Client: How does a nanobody grip a site where greasy side chains from helices and strands lie beside loops whose backbone needs polar partners? The target is an IPExxxVDY family protein from Flavobacteriales.

Target sequence: MVTHTLNLDSSTLDQDVLCVTTVLPSYLFVFELNRLLGLSLVRSKEDLRFENTVDSFAVYEYDCEVMQQSWRVVENHVISTAPSAQVGMFDQTEQRRFLFPSLSQTDLLVSVNGVTNSLVKRIQSIRRVMSCSLLPKNYGKIKEKLTF

Starting nanobody: EVQLQASGGGLVQAGGSLRLSCAASGRTDGINIMAWFRQAPGKEREFVTAIGLYVSGASYTDSVKGRFTISRDNAKNTVYLEMNSLKPEDTAVYYCATDRYPRRRNVRELSAYAYWGQGTQVTVSS

The predicted pose of the binder on its target:
Amino acid sequence: MVTHTLNLDSSTLDQDVLCVTTVLPSYLFVFELNRLLGLSLVRSKEDLRFENTVDSFAVYEYDCEVMQQSWRVVENHVISTAPSAQVGMFDQTEQRRFLFPSLSQTDLLVSVNGVTNSLVKRIQSIRRVMSCSLLPKNYGKIKEKLTF
Amino acid sequence: EVQLQASGGGLVQAGGSLRLSCAASGRTDGINIMAWFRQAPGKEREFVTAIGLYVSGASYTDSVKGRFTISRDNAKNTVYLEMNSLKPEDTAVYYCATDRYPRRRNVRELSAYAYWGQGTQVTVSS
Repeated sequence: MVTHTLNLDSSTLDQDVLCVTTVLPSYLFVFELNRLLGLSLVRSKEDLRFENTVDSFAVYEYDCEVMQQSWRVVENHVISTAPSAQVGMFDQTEQRRFLFPSLSQTDLLVSVNGVTNSLVKRIQSIRRVMSCSLLPKNYGKIKEKLTF
Repeated sequence: EVQLQASGGGLVQAGGSLRLSCAASGRTDGINIMAWFRQAPGKEREFVTAIGLYVSGASYTDSVKGRFTISRDNAKNTVYLEMNSLKPEDTAVYYCATDRYPRRRNVRELSAYAYWGQGTQVTVSS
């Protein structure tokens, strides 16, 4: 089994992370981001998984060597079925699983170096994006896990 | 739709400095990147520098690193090129360029830009 794990030694530790809340599926959000900002984000061949889980989270990536920019868009949640638990008949087959449960309001994470207020405002202006904000500094562990 | 006006060129002795400006007008919302190219007599137009408008950062061709600095003033829709320690090899017409939708990931290629200014002459005498 090939898994895509977060890179522990990435020089992208200077990345900023934006937390995005949106009803858009990740692929449509990425399409809008590419169109509006001139990026070429594409779905990574390997999803993110943490050890000991079957859940996997889509990753989109674009590296611009000329501008020394590294972009990642990552799903923060998926719908998953409950593993073989014996519970009531309703709501037991599907549940929301989070890549980062402490960010339960976040649907997508955007990692890029050198975020400006103009970028935040531009993402906020996308139709059906409800919020876009910079990840608070006290979530440094999350930033480390998104550097790859 | 987008119009670019480059200015600030002139004649300067080697070792001198110049500041170029590129002002964008017209329908400027959504511009993502602005760049400077230059063309010396008898040569192809070549990449000098570019600056992103949504993400911090600039790219420079190797021959100008440490001597040239690109900056922007988004309120004025203007980018600046500070050129220091000028050499005779820097003599060229300098063109600014931009796009809303960069056509390719390589911002150093001419084909990445749909809108071009008329250029401003820089002449560095020895």

Consultant: It has to cover nonpolar surface while replacing the hydrogen bonds that buried polar groups would otherwise make with water. Every structure and outcome here is predicted by computation, and none is measured. Numbering runs sequentially along each chain, without an antibody scheme. Each mutant is compared with the reference, meaning the best design so far.

Client: What does Pro102Gly do in the binder's CDR3?

Consultant: It ranks higher and becomes the reference. Proline rests against the target's loop residue Gly38, whereas glycine lightly skims the stretch from Asn34 to Gly38. Those contacts alone don't explain the gain, but glycine's flexibility and free backbone NH may help CDR3 fit the end of this helix.

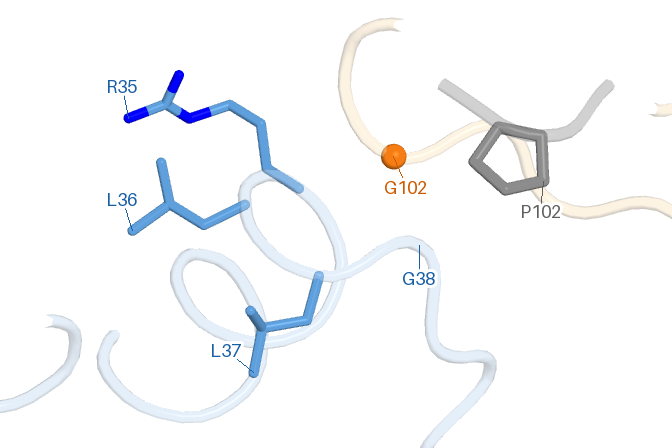
Pro102Gly beside target Arg35, Leu36, Leu37 and Gly38, with the old side chain gray, the new residue orange and the target's residues blue. Each close-up shows one of several predicted models, with close polar atoms joined by dashes; only those that persist from model to model count as bonds in the text.

Client: And Gly52Ser together with Leu53Met, in CDR2?

Consultant: The pair ranks higher, so both carry forward. Gly52 only grazes target Met67, while serine's hydroxyl hydrogen-bonds to Gln69 on a target strand. Position 53 stays marginally in touch with target Thr116. Nearby, binder Ser56 gains backbone hydrogen bonds to Gln69 and Asn113, and its packing moves from Gly114 to Asn113. This polar network plausibly helps, though the mutant cannot separate the two mutations.

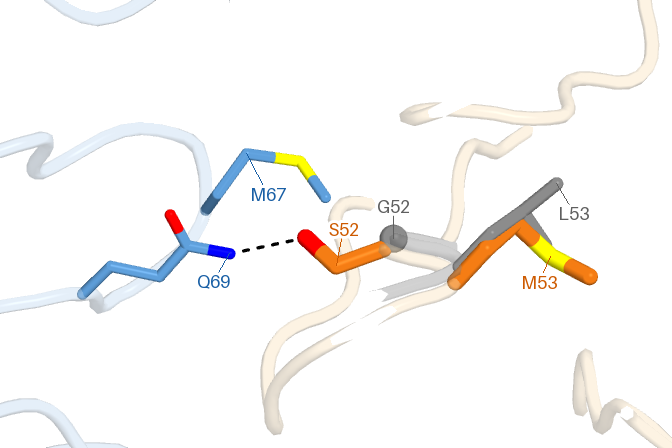
Gly52Ser and Leu53Met, shown with target Met67 and Gln69.

Client: What about Met53Leu in CDR2 with Ser111Glu in CDR3?

Consultant: The ranking is about the same, and the reference stays. Either residue at 53 just brushes target Thr116, and neither residue at 111 has a lasting target contact. This suggests that Ser52 matters more than Met53 in the previous pair, assuming Glu111 masks nothing.

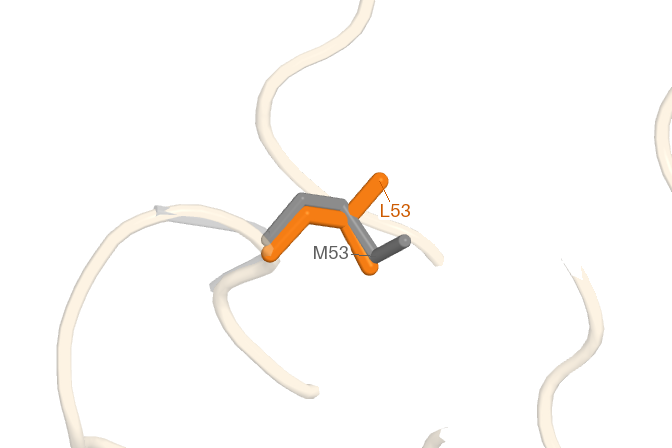
Met53Leu, with no target residue near enough to draw.

Client: How does Tyr101Gly fare in CDR3?

Consultant: It ranks roughly level and is not kept. The tyrosine lies against Leu36 in a target helix, while glycine has only faint contact with Arg35 and Leu36. Apparently the ring's packing is dispensable.

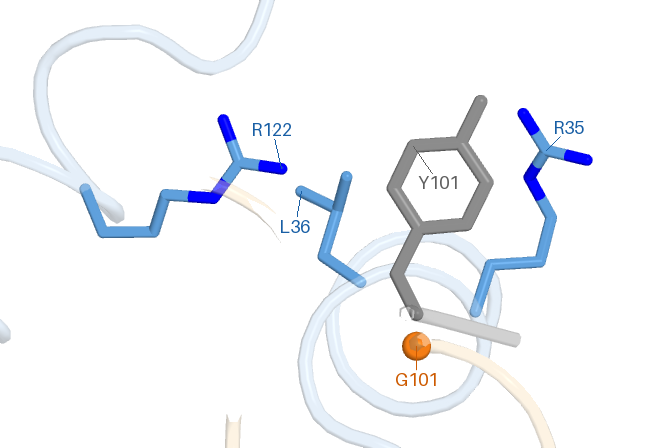
Tyr101Gly, shown with target Arg35, Leu36 and Arg122.

Client: What happens with Gly57Asn in CDR2?

Consultant: This mutant ranks far lower and is dropped. Gly57 sits at the fringe of target Met67, Gln69 and Asn113. With asparagine, the nanobody cannot be placed reliably, so there are no new contacts to interpret. The loop may need glycine's small size or its unusual backbone angles.

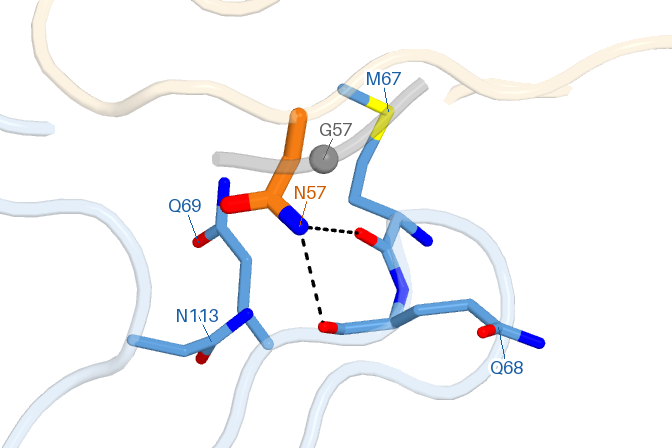
Gly57Asn, shown with target Met67, Gln68, Gln69 and Asn113.

Client: And Ser59Ile, also in CDR2?

Consultant: It ranks lower, so serine stays. Ser59 sits against target Val66 and hydrogen-bonds to its backbone. Isoleucine has no hydroxyl and leans on Met67 instead, and the pose shifts. Binder Asn32 loses its hold on target Leu36 and Leu37, and binder Tyr54 loses its backbone pairing with Thr116. New contacts from binder Gly30, Ile33 and Ser56 apparently don't compensate. The hydroxyl may help keep the nanobody in register.

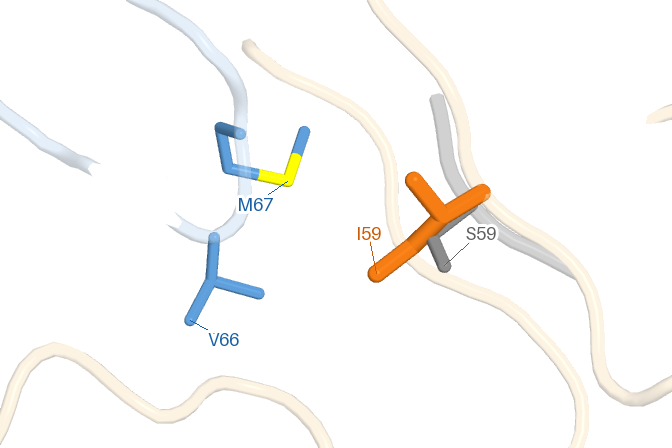
Ser59Ile, shown with target Val66 and Met67.

Client: What comes of Tyr54Ile in CDR2?

Consultant: Isoleucine ranks higher and joins the reference. Tyrosine contacts the target's helical residues Leu37, Ser118, Leu119 and Arg122, and hydrogen-bonds to Arg122. Isoleucine retains just the packing against the leucines and the backbone hydrogen bonds to Thr116. Binder Ser52 also loses its bond to Gln69. A compact aliphatic side chain may suit this leucine patch better than a long ring with a polar tip, even though it touches less.

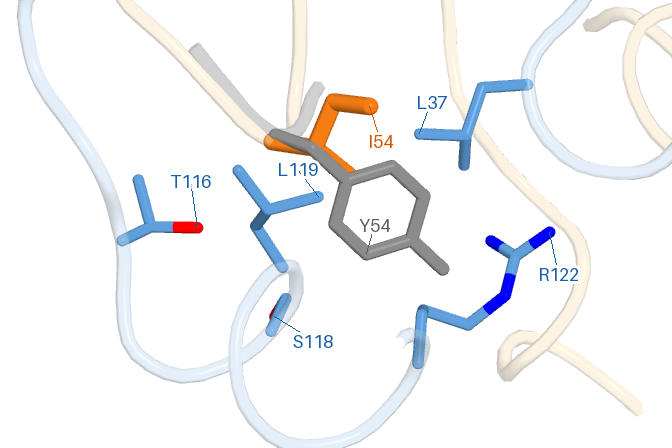
Tyr54Ile, shown with target Leu37, Thr116, Ser118, Leu119 and Arg122.

Client: Where does Ala58Thr, in the same loop, land?

Consultant: About even with the reference, which stands. Alanine is only loosely in touch with target Val66 and Met67. Threonine extends that glancing contact to Gln68, but its hydroxyl finds no steady partner on the target.

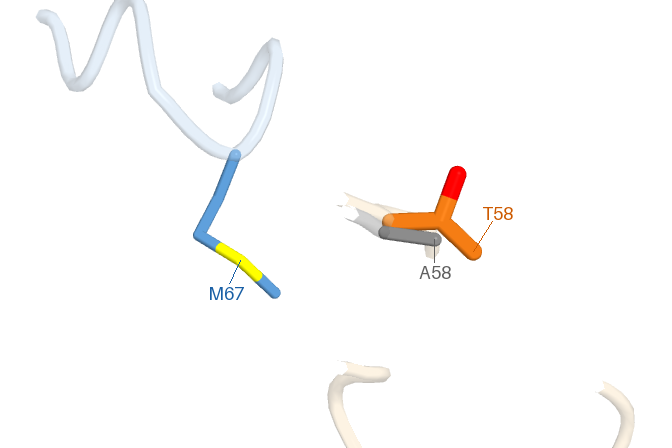
Ala58Thr, shown with target Met67.

Client: What about Ala50Leu in CDR2 plus Gly102Asn in CDR3?

Consultant: Together they rank far lower, and neither is kept. In the current reference, Gly102 makes a backbone-to-backbone hydrogen bond with target Gly38; asparagine loses it and merely skims Leu37 and Gly38. Leu50 presses on target Met67, which alanine hardly reaches, while binder Val107 and Arg108 lose their packing against Met67 and Val66, respectively. Binder Tyr101 gains contact with Leu36. Either mutation, or both, could be unsettling CDR3.

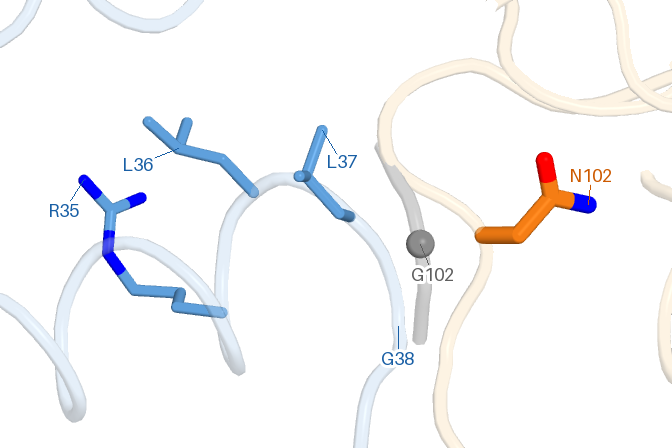
Gly102Asn, shown with target Arg35, Leu36, Leu37 and Gly38.

Client: And Gly30Ala in CDR1 with Gly57Ser in CDR2?

Consultant: That mutant ranks lower and is set aside. Position 30 remains at the edge of target Arg122. Ser57 adds hydrogen bonds to target Gln69 and the Met67 backbone, and some packing appears elsewhere. However, binder Ile54 loses its backbone pairing with Thr116, and Ser56 loses backbone bonds to Gln69 and Asn113. Given Gly57Asn, I suspect a side chain at 57 distorts the loop, although Ala30 is not ruled out.

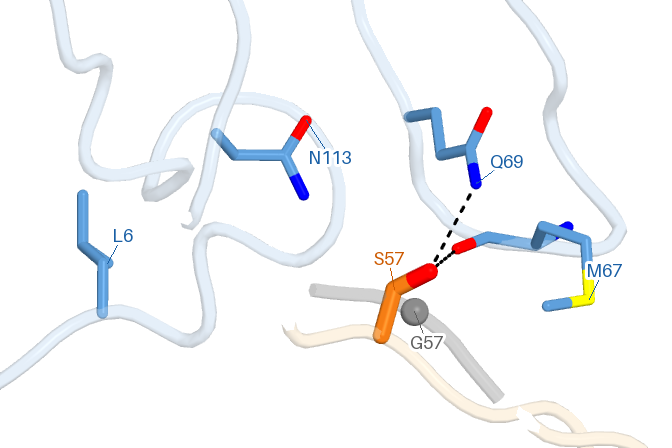
Gly57Ser, shown with target Leu6, Met67, Gln69 and Asn113.

Client: How does Ala50Met do in CDR2?

Consultant: It ranks lower, leaving alanine in place. Like leucine, methionine turns a faint contact with target Met67 into real packing, and binder Val107 again loses its own contact there. Bulk at 50 seems to compete with CDR3 for the same target side chain.

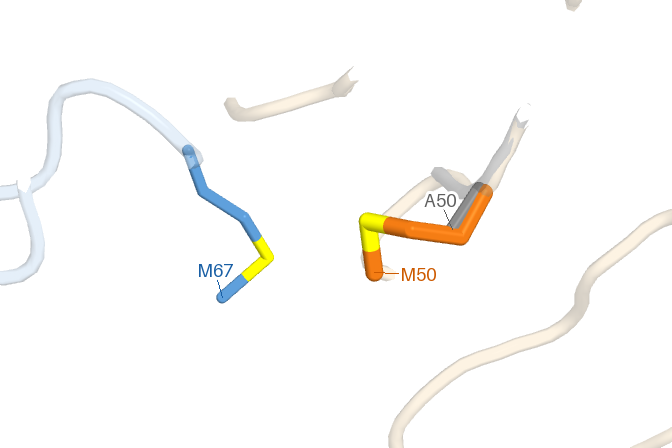
Ala50Met, shown with target Met67.

Client: What does Gly30Arg do in CDR1?

Consultant: The ranking hardly moves, so glycine remains. Both residues only graze target Arg122, and binder Tyr101 picks up contact with Leu36. Position 30 seems to have room to spare, which adds to the suspicion that Ser57 causes the earlier pair's drop.

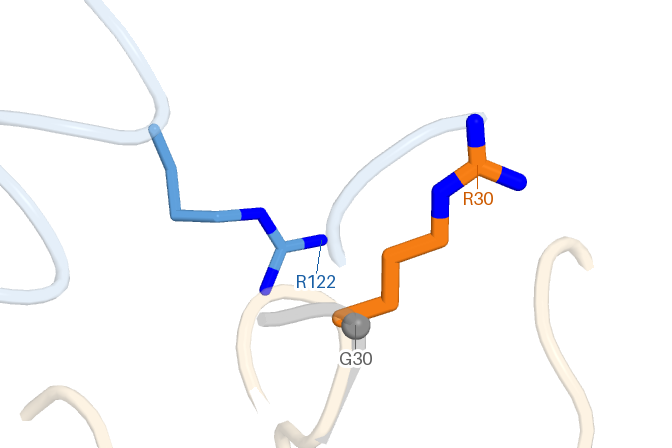
Gly30Arg, shown with target Arg122.

Client: And Ile51His in CDR2?

Consultant: It ranks much the same and is not adopted. Isoleucine and histidine each make only slight contact with target Met67, so the interface probably senses little of the change in polarity.

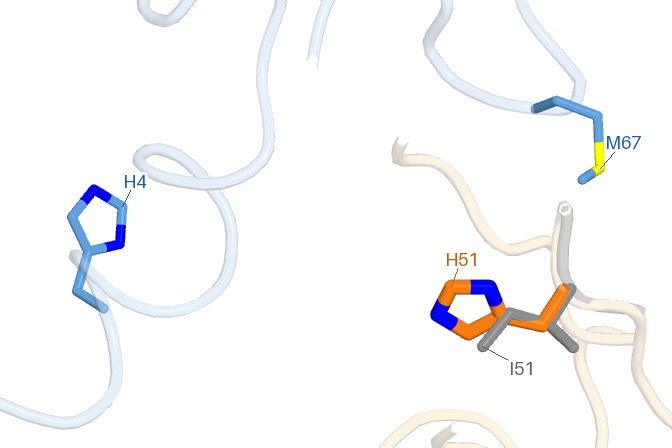
Ile51His, shown with target His4 and Met67.

Client: What about reversing a CDR3 charge with Arg108Glu?

Consultant: There is no real change in rank, and arginine stays. Glutamate lies against target Val66 just as arginine does. Valine is nonpolar, so the contact probably uses the carbon portion of either residue, whatever the charge.

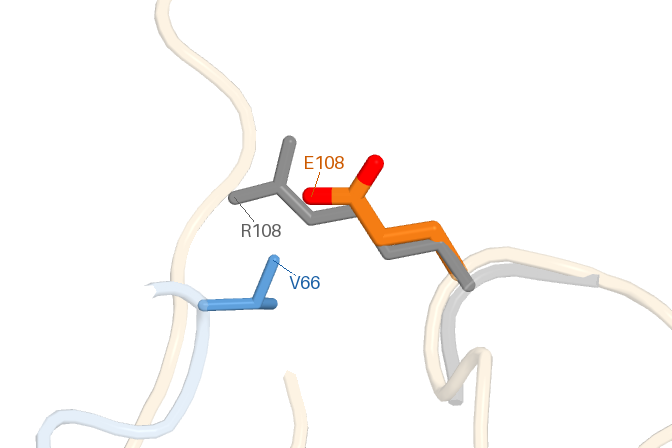
Arg108Glu, shown with target Val66.

Client: How does Val107Pro fare in CDR3?

Consultant: It roughly ties with the reference and is not carried forward. Valine covers target Met67, while proline covers both Val66 and Met67, and binder Tyr101 gains contact with Leu36. Either small nonpolar residue seems adequate, with no evident reward for the extra packing.

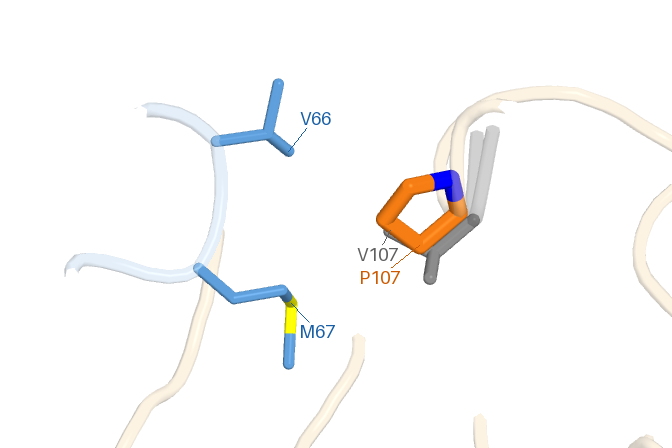
Val107Pro, shown with target Val66 and Met67.

Client: And Ser59Thr in CDR2?

Consultant: Threonine ranks about level, so the reference keeps serine. It preserves the packing and hydrogen bond at target Val66 and adds contact with Met67, while binder Tyr101 again meets Leu36. Threonine is branched like isoleucine but has a hydroxyl, which points to the lost hydrogen bond as the likely trouble with Ser59Ile.

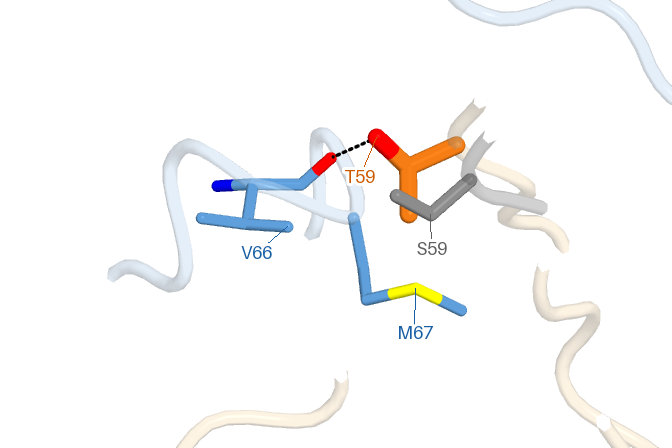
Ser59Thr, shown with target Val66 and Met67.

Client: Which design is best overall?

Consultant: The one carrying Gly52Ser, Leu53Met, Tyr54Ile and Pro102Gly. It ranks far higher than the start, and its interface is predicted with confidence.

Final nanobody: EVQLQASGGGLVQAGGSLRLSCAASGRTDGINIMAWFRQAPGKEREFVTAISMIVSGASYTDSVKGRFTISRDNAKNTVYLEMNSLKPEDTAVYYCATDRYGRRRNVRELSAYAYWGQGTQVTVSS

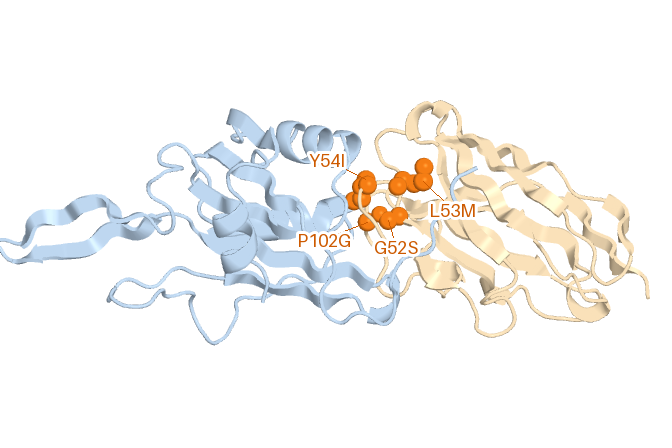
The whole final complex, with the target pale blue, the binder pale orange and the side chains that differ from the start as orange spheres.

Client: So what does this target want from a binder?

Consultant: The predictions favor a CDR2 that combines compact hydrophobic side chains with backbone hydrogen bonds. Binder Ile54 covers target Leu37 and Leu119 and pairs with the Thr116 backbone. Binder Val55 sits against Gln69, Trp71 and Val112, and Ser56 bonds through its backbone to Gln69, Asn113 and Gly114, though no mutant varies 55 or 56. Serine at 52 probably helps, even though its bond to Gln69 does not persist. Glycine looks preferred at 57, and a small hydroxyl side chain at 59 suits the target's Val66 backbone.

Around that core, binder Asp29 and Asn32 in CDR1 hydrogen-bond to target Arg122. In CDR3, the predictions favor glycine at 102, bonding to target Gly38, and accept valine or proline at 107 against Met67. Positions 30, 51, 53, 58, 101, 108 and 111 tolerate the substitutions tried. The changes to avoid appear to be bulk at 50, a side chain at 57 and loss of the hydroxyl at 59. At this site, new contacts tend to rank lower when they cost CDR2 its backbone bonds or CDR3 its hold on Met67.